# A nanobody against a RelE/ParE family toxin

The target is a RelE/ParE family toxin from Bacteroidota, part of a type II toxin-antitoxin system. The site spans two helical stretches, one bearing glutamates and a tyrosine and the other several aliphatic residues, together with the neighbouring N-terminal strand.

Target sequence: MGAYKISKECEIDISEIYEYGIEKFGLKQAQEYLIGLHNLFQTLTENSGIGTDASEFYLTLKRFVYKSHMVFYLQSESGIFIVRTLSQKYGLRTSFDIIISKK

Starting nanobody sequence: QVQLVESGGGLVQAGGSLRLSCAASGFTFSKSIFHWYRQAPGKEREWVAAIGPSGDSTHYADSVKGRFTISRDNAKNTVYLQMNSLKPEDTAVYYCNVLVFNNGEAFPFYWGQGTQVTVSA

Co-folded model of the target and the binder:
């Protein structure tokens, strides 16, 4: 059984999702959304192949849709690395710069 | 290991004030979202307040708005609940709770053991 790690940029993504969720939908719905996202990250560590190919942005990158967001991740020997969790409102033409921080 | 230790509870007369503290360790404090919950005898645990990672985003249950203030000190890894104008209805065990996305082996919500607040008429 592996584990997931989250990029610094994705930690910010998650915090923004939660705070927006609290503001717009209330605490209970925001918490349920984040519990579901956490459960998805764990599922991806166990079944990292269930995402779809996103290599058009970065070699070996995968993506998986979670409700109104898209999770981008890389596979590793010990699990997965969650790169970003981005709103689907940005469309399917998300640039590499949006997904991978220039840092 | 995530650890939350509440303190500052006690007995106070109605109209009085108390400040609760929640000392946190075992995770990155500055990126975490904290909550206070409370549970009165014979009642379900209810949410009281929440605070975002920077401390700028705060939210309160209607029953405590204007009387309670949640705050955080990231340098001391501590969250506070300043409780003013206390009422007997505020009598409960108060719990600190944190949301942490961690290495896949932990649930994302962690609880302290609680601190008793008793408000006498």
């Amino acid at each position: 059984m592996g584990a997931y790690k989250i990029s610094k940029e994705c930690e910010i993504d998650i915090s923004e999702i939660y705070e927006y969720g609290i503001e717009k939908f209330g605490l209970k719905q925001a918490q349920e959304y984040l519990i579901g996202l956490h459960n998805l990250f764990q599922t991806l560590t166990e079944n990292s192949g269930i995402g779809t190919d996103a290599s058009e942005f970065y070699l070996t990158l995968k993506r998986f849709v979670y409700k109104s967001h898209m999770v981008f991740y890389l596979q590793s020997e010990s699990g997965i690395f969650i790169v970003r969790t981005l709103s689907q409102k940005y469309g399917l033409r998300t640039s590499f710069d949006i997904i991978i921080s220039k840092k | 290991q995530v650890q939350l230790v509440e303190s500052g509870g006690g007995l106070v007369q109605a109209g009085g004030s108390l400040r609760l503290s929640c000392a946190a360790s075992g995770f990155t404090f500055s990126k975490s979202i904290f909550h206070w919950y409370r549970q009165a005898p014979g009642k379900e645990r209810e949410w009281v307040a929440a605070i975002g990672p920077s401390g700028d985003s705060t939210h309160y249950a209607d029953s405590v708005k204007g009387r309670f203030t949640i705050s955080r000190d990231n340098a001391k890894n501590t969250v506070y609940l300043q409780m003013n104008s206390l009422k007997p209805e505020d009598t409960a065990v108060y719990y600190c709770n944190v949301l942490v996305f961690n290495n896949g082996e932990a649930f994302p919500f962690y609880w302290g053991q609680g601190t008793q607040v008793t408000v006498s008429a």

Residues are numbered sequentially along each chain, not by an antibody scheme. All structures and binding outcomes here are computed predictions, not measurements. Each mutant carries substitutions in the nanobody and is made from, and compared with, the incumbent, meaning the best design up to that point.

## The CDR3 rim and the CDR1 edge

The first mutant, p.Asn102Arg, is predicted to bind more tightly than the starting design and becomes the incumbent. Asn102 in CDR3 only brushes target Tyr4 and His38. Arginine keeps those glancing contacts and also reaches target Gln42. A longer polar side chain may suit this rim, although such light contacts do little to explain the gain.

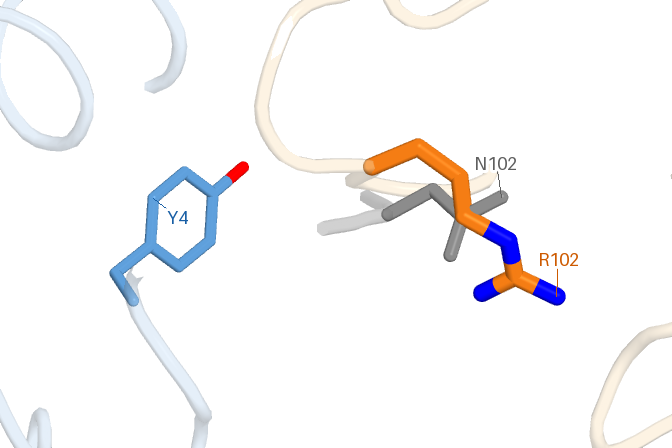
The p.Asn102Arg substitution beside target Tyr4, with the old side chain gray, the new one orange and target residues blue, as in all close-ups. In every panel, a dashed line is a polar contact in that particular model; some don't hold up in repeat predictions, and the text doesn't count them.

With p.Lys31Gln/p.Arg102Gln, predicted binding is weaker, and the incumbent stays. Lys31 in CDR1 forms a salt bridge with target Glu11. Neutral glutamine gives this up and lies against target Ile12, though the backbone hydrogen bond to target Ser15 survives. Gln102, meanwhile, no longer reaches target Gln42. The missing charge pair is a plausible cause, but either substitution could contribute.

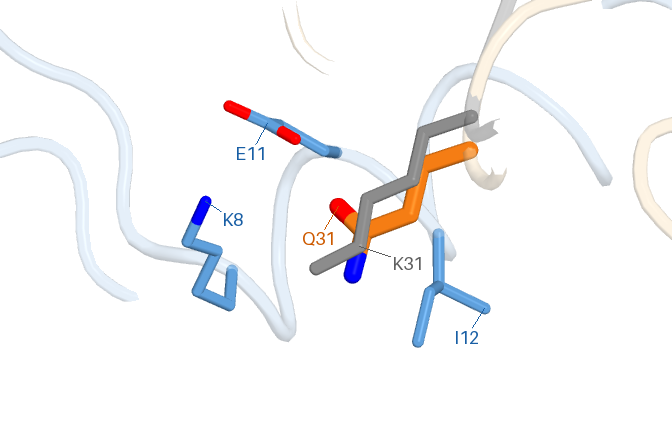
The p.Lys31Gln substitution with target Lys8, Glu11 and Ile12.

The pair p.Arg102Pro/p.Glu105Gln comes out far behind in the prediction and is dropped. In the incumbent, Arg102 skims the target while the backbone of Glu105 hydrogen-bonds to target His38 and Gln42. The mutant has no reliable docked structure. Glutamine could in principle make the same backbone bonds, so I suspect proline, which restricts the backbone and removes its amide hydrogen, but neither change is tested alone.

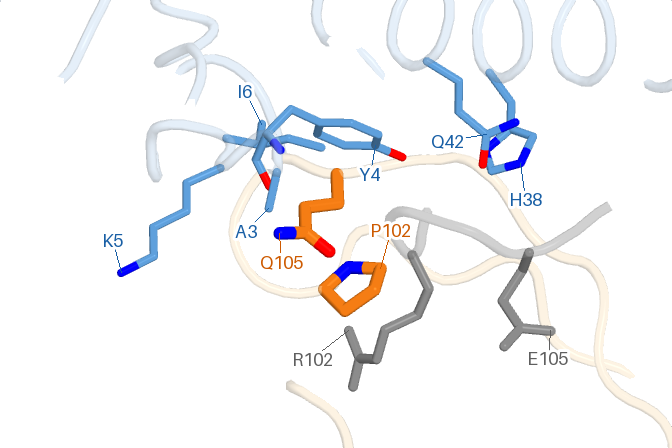
The p.Arg102Pro/p.Glu105Gln mutant laid onto the earlier design's pose, with target Ala3, Tyr4, Lys5, Ile6, His38 and Gln42.

## The hydrophobic patch and its surroundings

On its own, p.Phe101Tyr is predicted to diminish binding sharply and is not kept. Phe101 of CDR3 nestles among target Ile6, Ile14, Leu34, Leu37, His38 and Phe41, whereas the tyrosine mutant cannot be placed with confidence. The only difference is a hydroxyl group, which probably finds neither room nor a good hydrogen-bonding partner in this largely apolar pocket.

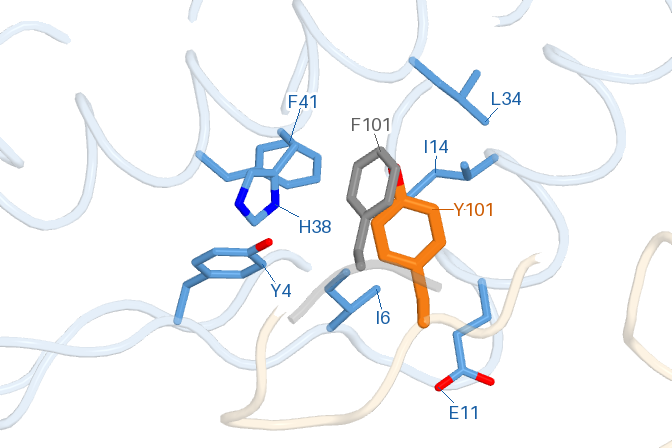
The p.Phe101Tyr substitution with target Tyr4, Ile6, Glu11, Ile14, Leu34, His38 and Phe41.

In CDR2, p.Gly52Glu underperforms heavily in silico, leaving the incumbent in place. Gly52 just grazes target Glu19, and with glutamate there no dependable binding mode emerges. The substitution probably adds bulk where space is short and sets one carboxylate against another.

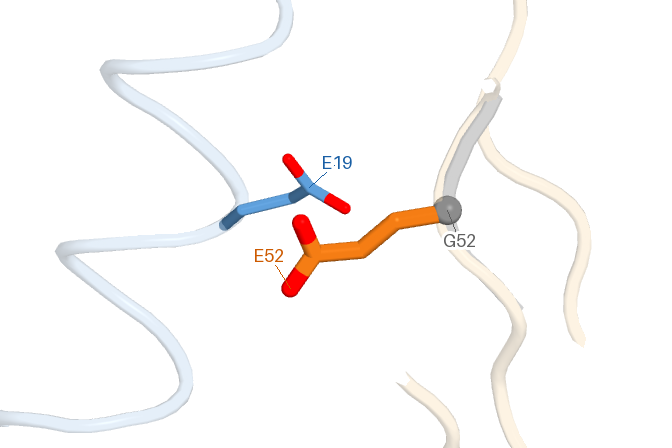
The p.Gly52Glu mutant laid onto the earlier design's pose, with target Glu19.

Predicted binding is much weaker for p.Leu99Phe/p.Gly104Leu, which is discarded. Binder Leu99 fits against target Tyr18 and Leu34, and the Gly104 backbone hydrogen-bonds to target Gln42. The mutant's placement is too uncertain to read contacts from. A phenyl ring may overfill the leucine's space, or the loop may need glycine's conformational freedom.

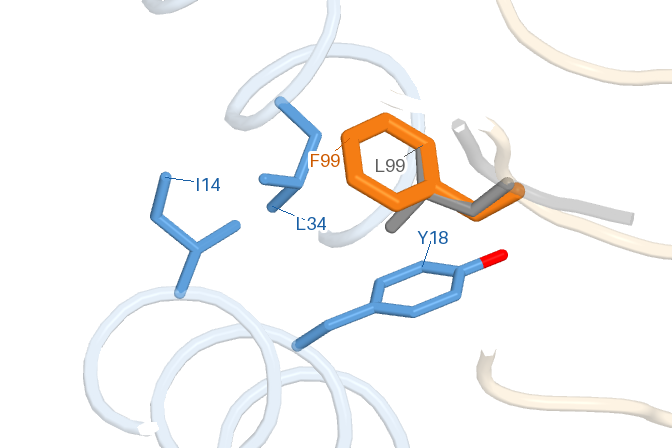
The p.Leu99Phe substitution with target Ile14, Tyr18 and Leu34.

The mutant p.Arg102Pro/p.Pro108Ser is predicted to bind far more weakly and is set aside. Besides replacing the lightly engaged Arg102, it removes the Pro108 ring, which rests on target Ile35 and His38. No convincing complex results. Serine offers less apolar surface and less rigidity, but proline at 102 also featured in an earlier large setback, so serine's share is unknown.

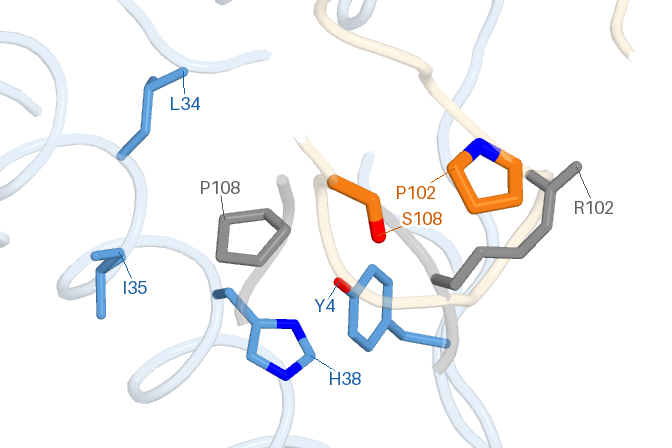
The p.Arg102Pro/p.Pro108Ser substitutions with target Tyr4, Leu34, Ile35 and His38.

With p.Ala106Met, the design falls far behind in the prediction, so alanine stays. Ala106 sits lightly beside target His38 and Asn39. Methionine instead lies against target Ile14, Leu34 and His38, and the nanobody docks differently. Binder Phe101 leaves target Leu34 and meets Glu11, while binder Lys31 loses its packing against Glu11 and its backbone bond to Ser15. New backbone bonds from CDR3 to target Lys5 and Ile6 evidently do not compensate. Methionine seems to compete for the patch that Phe101 already fills.

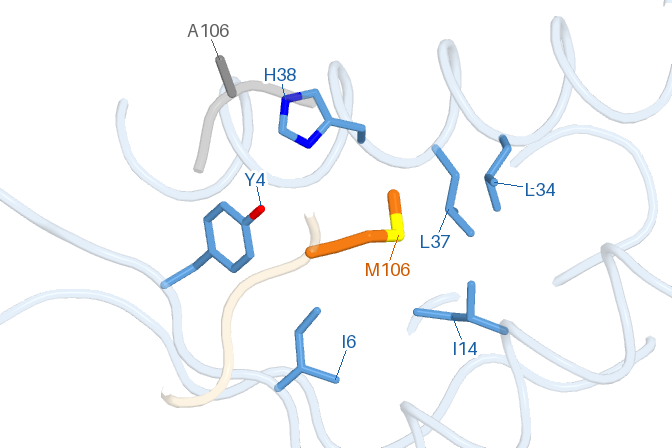
The p.Ala106Met substitution, with the old binder laid onto the new pose, beside target Tyr4, Ile6, Ile14, Leu34, Leu37 and His38.

## Along the glutamate-bearing helix

In CDR1, p.Ile33Phe is predicted to boost binding and is carried forward. Ile33 lies against target Ser15, Tyr18 and Glu19. Phenylalanine keeps Tyr18 and Glu19 but lets go of Ser15, and the backbone bond from binder Lys31 to Ser15 disappears as well. The gain presumably comes from better fit, with a broad aromatic face suiting the surface beside the tyrosine.

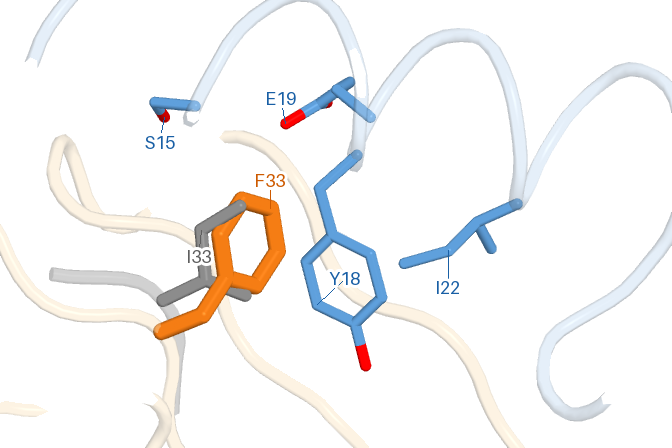
The p.Ile33Phe substitution with target Ser15, Tyr18, Glu19 and Ile22.

The pair p.Lys31Arg/p.Ala106Pro outperforms the incumbent in silico and takes its place. Arg31 retains the salt bridge to target Glu11, though not lysine's close packing against it. Pro106 grazes target His38 and Asn39 just as alanine does. Guanidinium may pair more favorably with the carboxylate, or proline may stiffen CDR3 in a useful shape. The contacts do not tell us which substitution deserves credit.

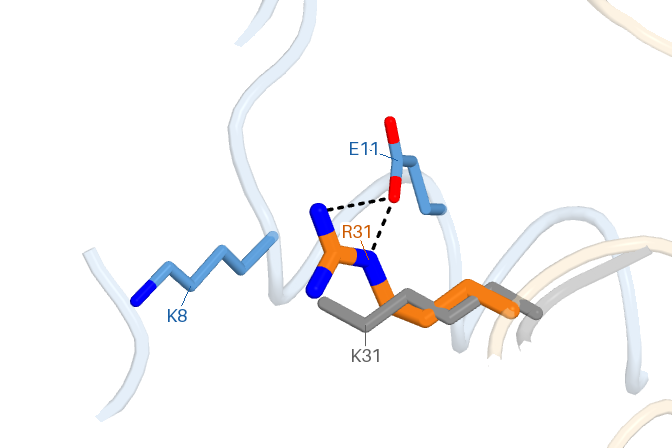
The p.Lys31Arg substitution with target Lys8 and Glu11.

For p.Ser57Ala/p.Gly104Thr, predicted binding is weaker, and neither change is kept. Ser57 in CDR2 hydrogen-bonds to target Glu19, which alanine can only lean against. Thr104 has no consistent target contact, losing glycine's backbone bond to target Gln42. Binder Asn103 picks up bonds to target Gly2 and Gln42, and binder Arg31 meets target Lys8, but these apparently fall short of replacing what is lost.

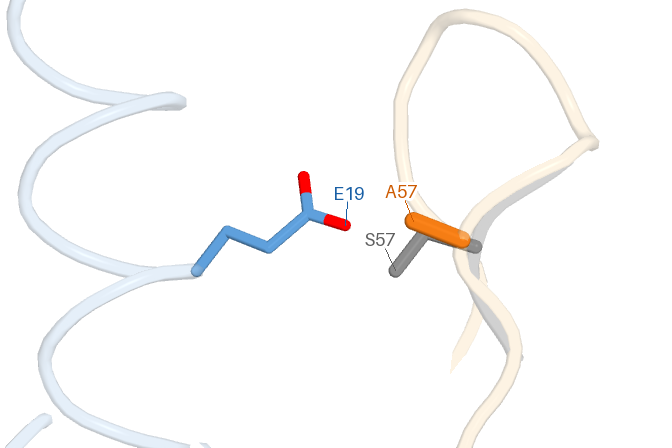
The p.Ser57Ala substitution with target Glu19.

## CDR3 across the target's apolar face

The single substitution p.Phe101Leu comes out behind in the prediction, so phenylalanine remains. Leucine still reaches target Ile6, Ile14, His38 and Phe41, but loses the ring's contacts with Tyr4, Leu34 and Leu37. The setback is milder than with tyrosine, suggesting that the pocket tolerates a smaller apolar group better than an added hydroxyl, yet prefers to be filled.

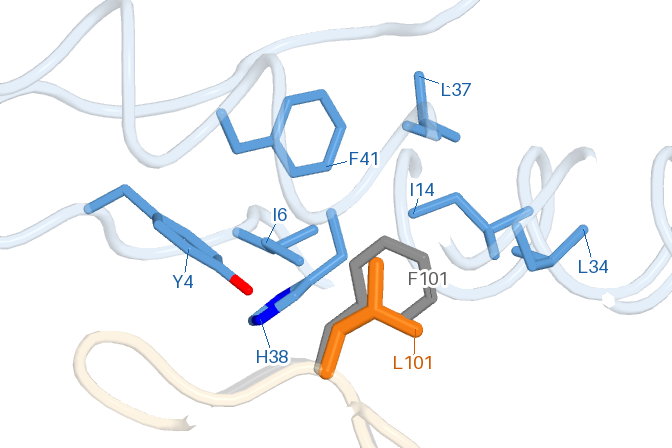
The p.Phe101Leu substitution with target Tyr4, Ile6, Ile14, Leu34, Leu37, His38 and Phe41.

Combined as p.Phe101Leu/p.Arg102Lys, the substitutions are predicted to bind more weakly than the incumbent, which stands. Leu101 now touches only target Ile6, Ile14 and His38. In the incumbent, Arg102 makes a backbone hydrogen bond to target Tyr4, and lysine preserves it. Since leucine alone already sets the design back, this says little about lysine except that it offers no rescue.

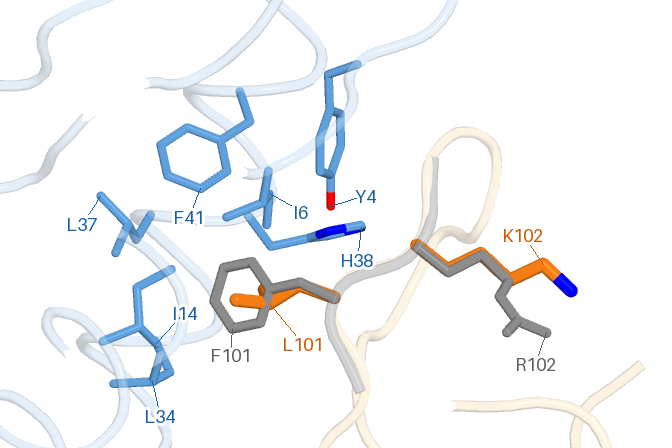
The p.Phe101Leu/p.Arg102Lys substitutions with target Tyr4, Ile6, Ile14, Leu34, Leu37, His38 and Phe41.

The mutant p.Leu99Gln/p.Phe109Met underperforms by a wide margin in silico and is rejected. Gln99 keeps leucine's neighbours, target Tyr18 and Leu34, but brings a polar amide between them. Phe109 covers target Gln31 and Ile35, whereas methionine only skims Gln31. The nanobody repositions, with CDR2 gaining packing against target Glu19 and Glu23 while Phe101 withdraws from target Ile6, Leu37 and His38. Either change could undermine the apolar support around the pocket.

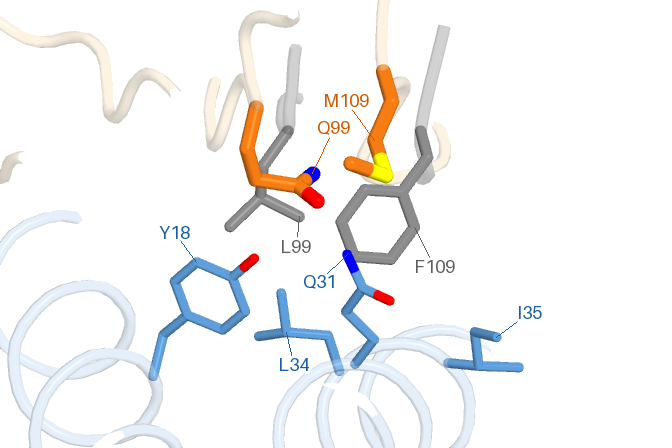
The p.Leu99Gln/p.Phe109Met substitutions with target Tyr18, Gln31, Leu34 and Ile35.

With p.Gly52Ala/p.Pro106Ile, predicted binding is much weaker, and the incumbent holds. Ala52 brushes target Glu19 as glycine does. Ile106 abandons proline's peripheral position to meet target Ile14 and Phe41, its backbone bonding to Tyr4 and His38. In the altered complex, binder Phe101 trades target Leu34 and Leu37 for Glu11, and binder Phe33 trades target Ile22 for Ser15. The resemblance to the methionine mutant points to bulk at 106, though alanine at 52 may contribute.

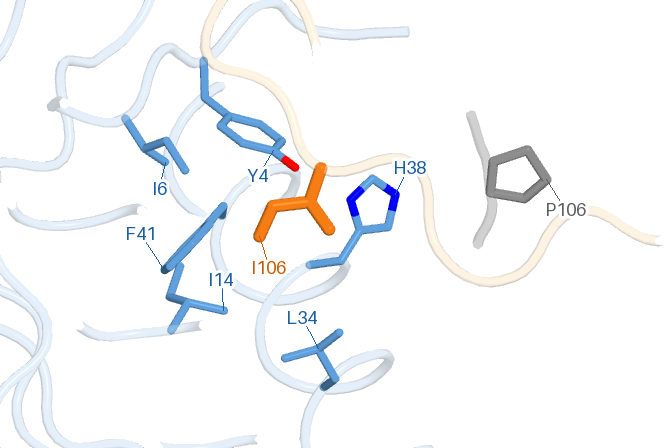
The p.Pro106Ile substitution, with the old binder laid onto the new pose, beside target Tyr4, Ile6, Ile14, Leu34, His38 and Phe41.

The pair p.Gly52Ala/p.Phe101Glu is predicted to diminish binding greatly and goes no further. It yields no trustworthy complex to compare with the glancing contact of Gly52 or the extensive packing of Phe101. Burying a carboxylate among the target's apolar side chains should be costly, consistent with the other substitutions at 101, but the effect of alanine is again not separable.

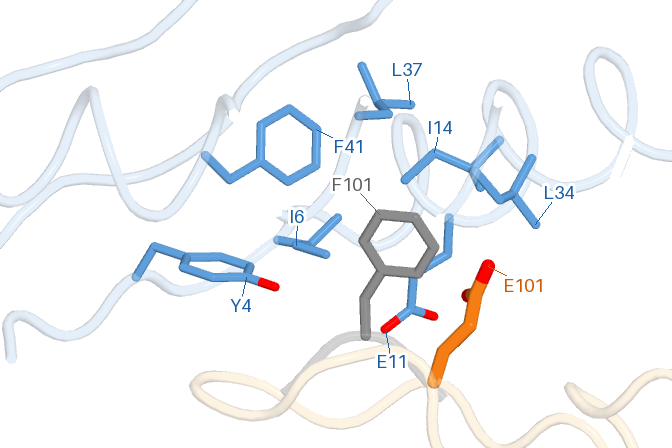
The p.Phe101Glu substitution with target Tyr4, Ile6, Glu11, Ile14, Leu34, Leu37 and Phe41.

## The flanks at target Glu19 and Ile35

The mutant p.Phe33Leu/p.Ser57Ala lands far behind in the prediction and is not retained. In the incumbent, Phe33 spans target Tyr18, Glu19 and Ile22, and leucine falls short of Ile22. Ala57 loses serine's hydrogen bond to Glu19 and scarcely contacts it. Binder Arg31, Pro53 and Phe109 gain packing with target Lys8, Ser15 and Tyr18, respectively, without making up the difference. Both substitutions loosen the hold on the same helix, which may explain the size of the drop.

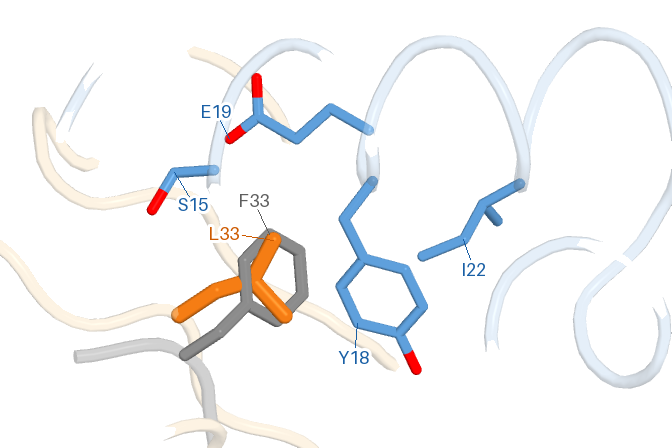
The p.Phe33Leu substitution with target Ser15, Tyr18, Glu19 and Ile22.

With p.Pro108Ile, the nanobody is predicted to bind much more weakly, so proline stays. Pro108 rests on target Ile35 and His38, while isoleucine contacts Gln31 instead. The binder settles in a different position, gaining contacts from His59 to target Glu23 and from Pro106 to target His38. Binder Phe101 moves toward target Glu11 and away from Ile6, Leu34 and Leu37. Hydrophobicity alone is evidently insufficient at 108, where proline probably shapes the loop that presents Phe101.

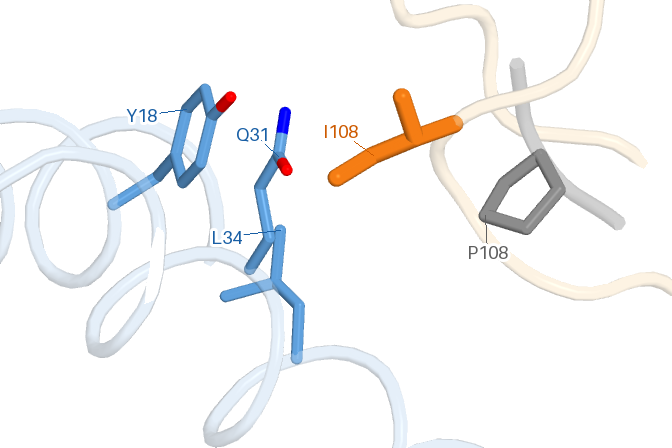
The p.Pro108Ile substitution with target Tyr18, Gln31 and Leu34.

## What the target wants from a binder

The best design overall is p.Lys31Arg/p.Ile33Phe/p.Asn102Arg/p.Ala106Pro. It comes out far ahead of the starting nanobody in the prediction, and its interface is modelled with confidence.

Final nanobody sequence: QVQLVESGGGLVQAGGSLRLSCAASGFTFSRSFFHWYRQAPGKEREWVAAIGPSGDSTHYADSVKGRFTISRDNAKNTVYLQMNSLKPEDTAVYYCNVLVFRNGEPFPFYWGQGTQVTVSA

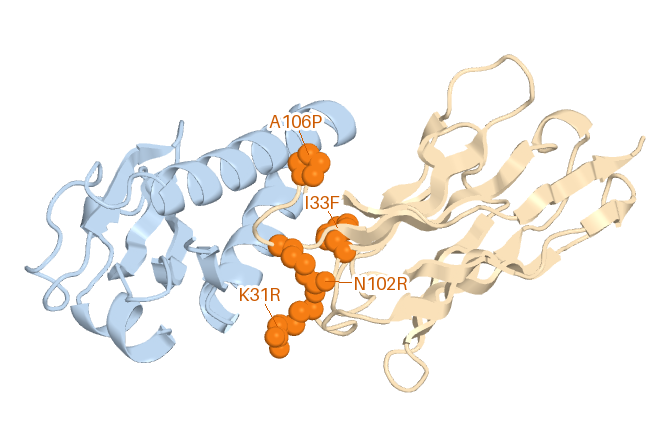
The whole final complex, with the target pale blue, the binder pale orange and the side chains that differ from the start as orange spheres.

Above all, the predictions favor phenylalanine at binder position 101, filling the pocket formed by target Tyr4, Ile6, Ile14, Leu34, Leu37, His38 and Phe41. Proline at 108 supports it against target Ile35 and His38. Binder Leu99 and Phe109 extend the apolar cover, though they are only changed in pairs. At the CDR3 rim, the favored loop has arginine at 102, glycine at 104 and a compact residue at 106, with backbone hydrogen bonds to target Tyr4, His38 and Gln42.

Along the other helix, the predictions favor an aromatic ring at binder position 33 beside target Tyr18. Less directly, they support a positive charge at 31 for target Glu11 and a hydroxyl at 57 for target Glu19. Binder His35, Tyr37, Trp47 and His59 also contact the target but are untested.

The predictions argue against polar or smaller side chains at 101, glutamate at 52, large hydrophobic residues at 106 and, on paired evidence only, proline at 102. New contacts are no gain in predicted binding when they come at the price of unseating Phe101.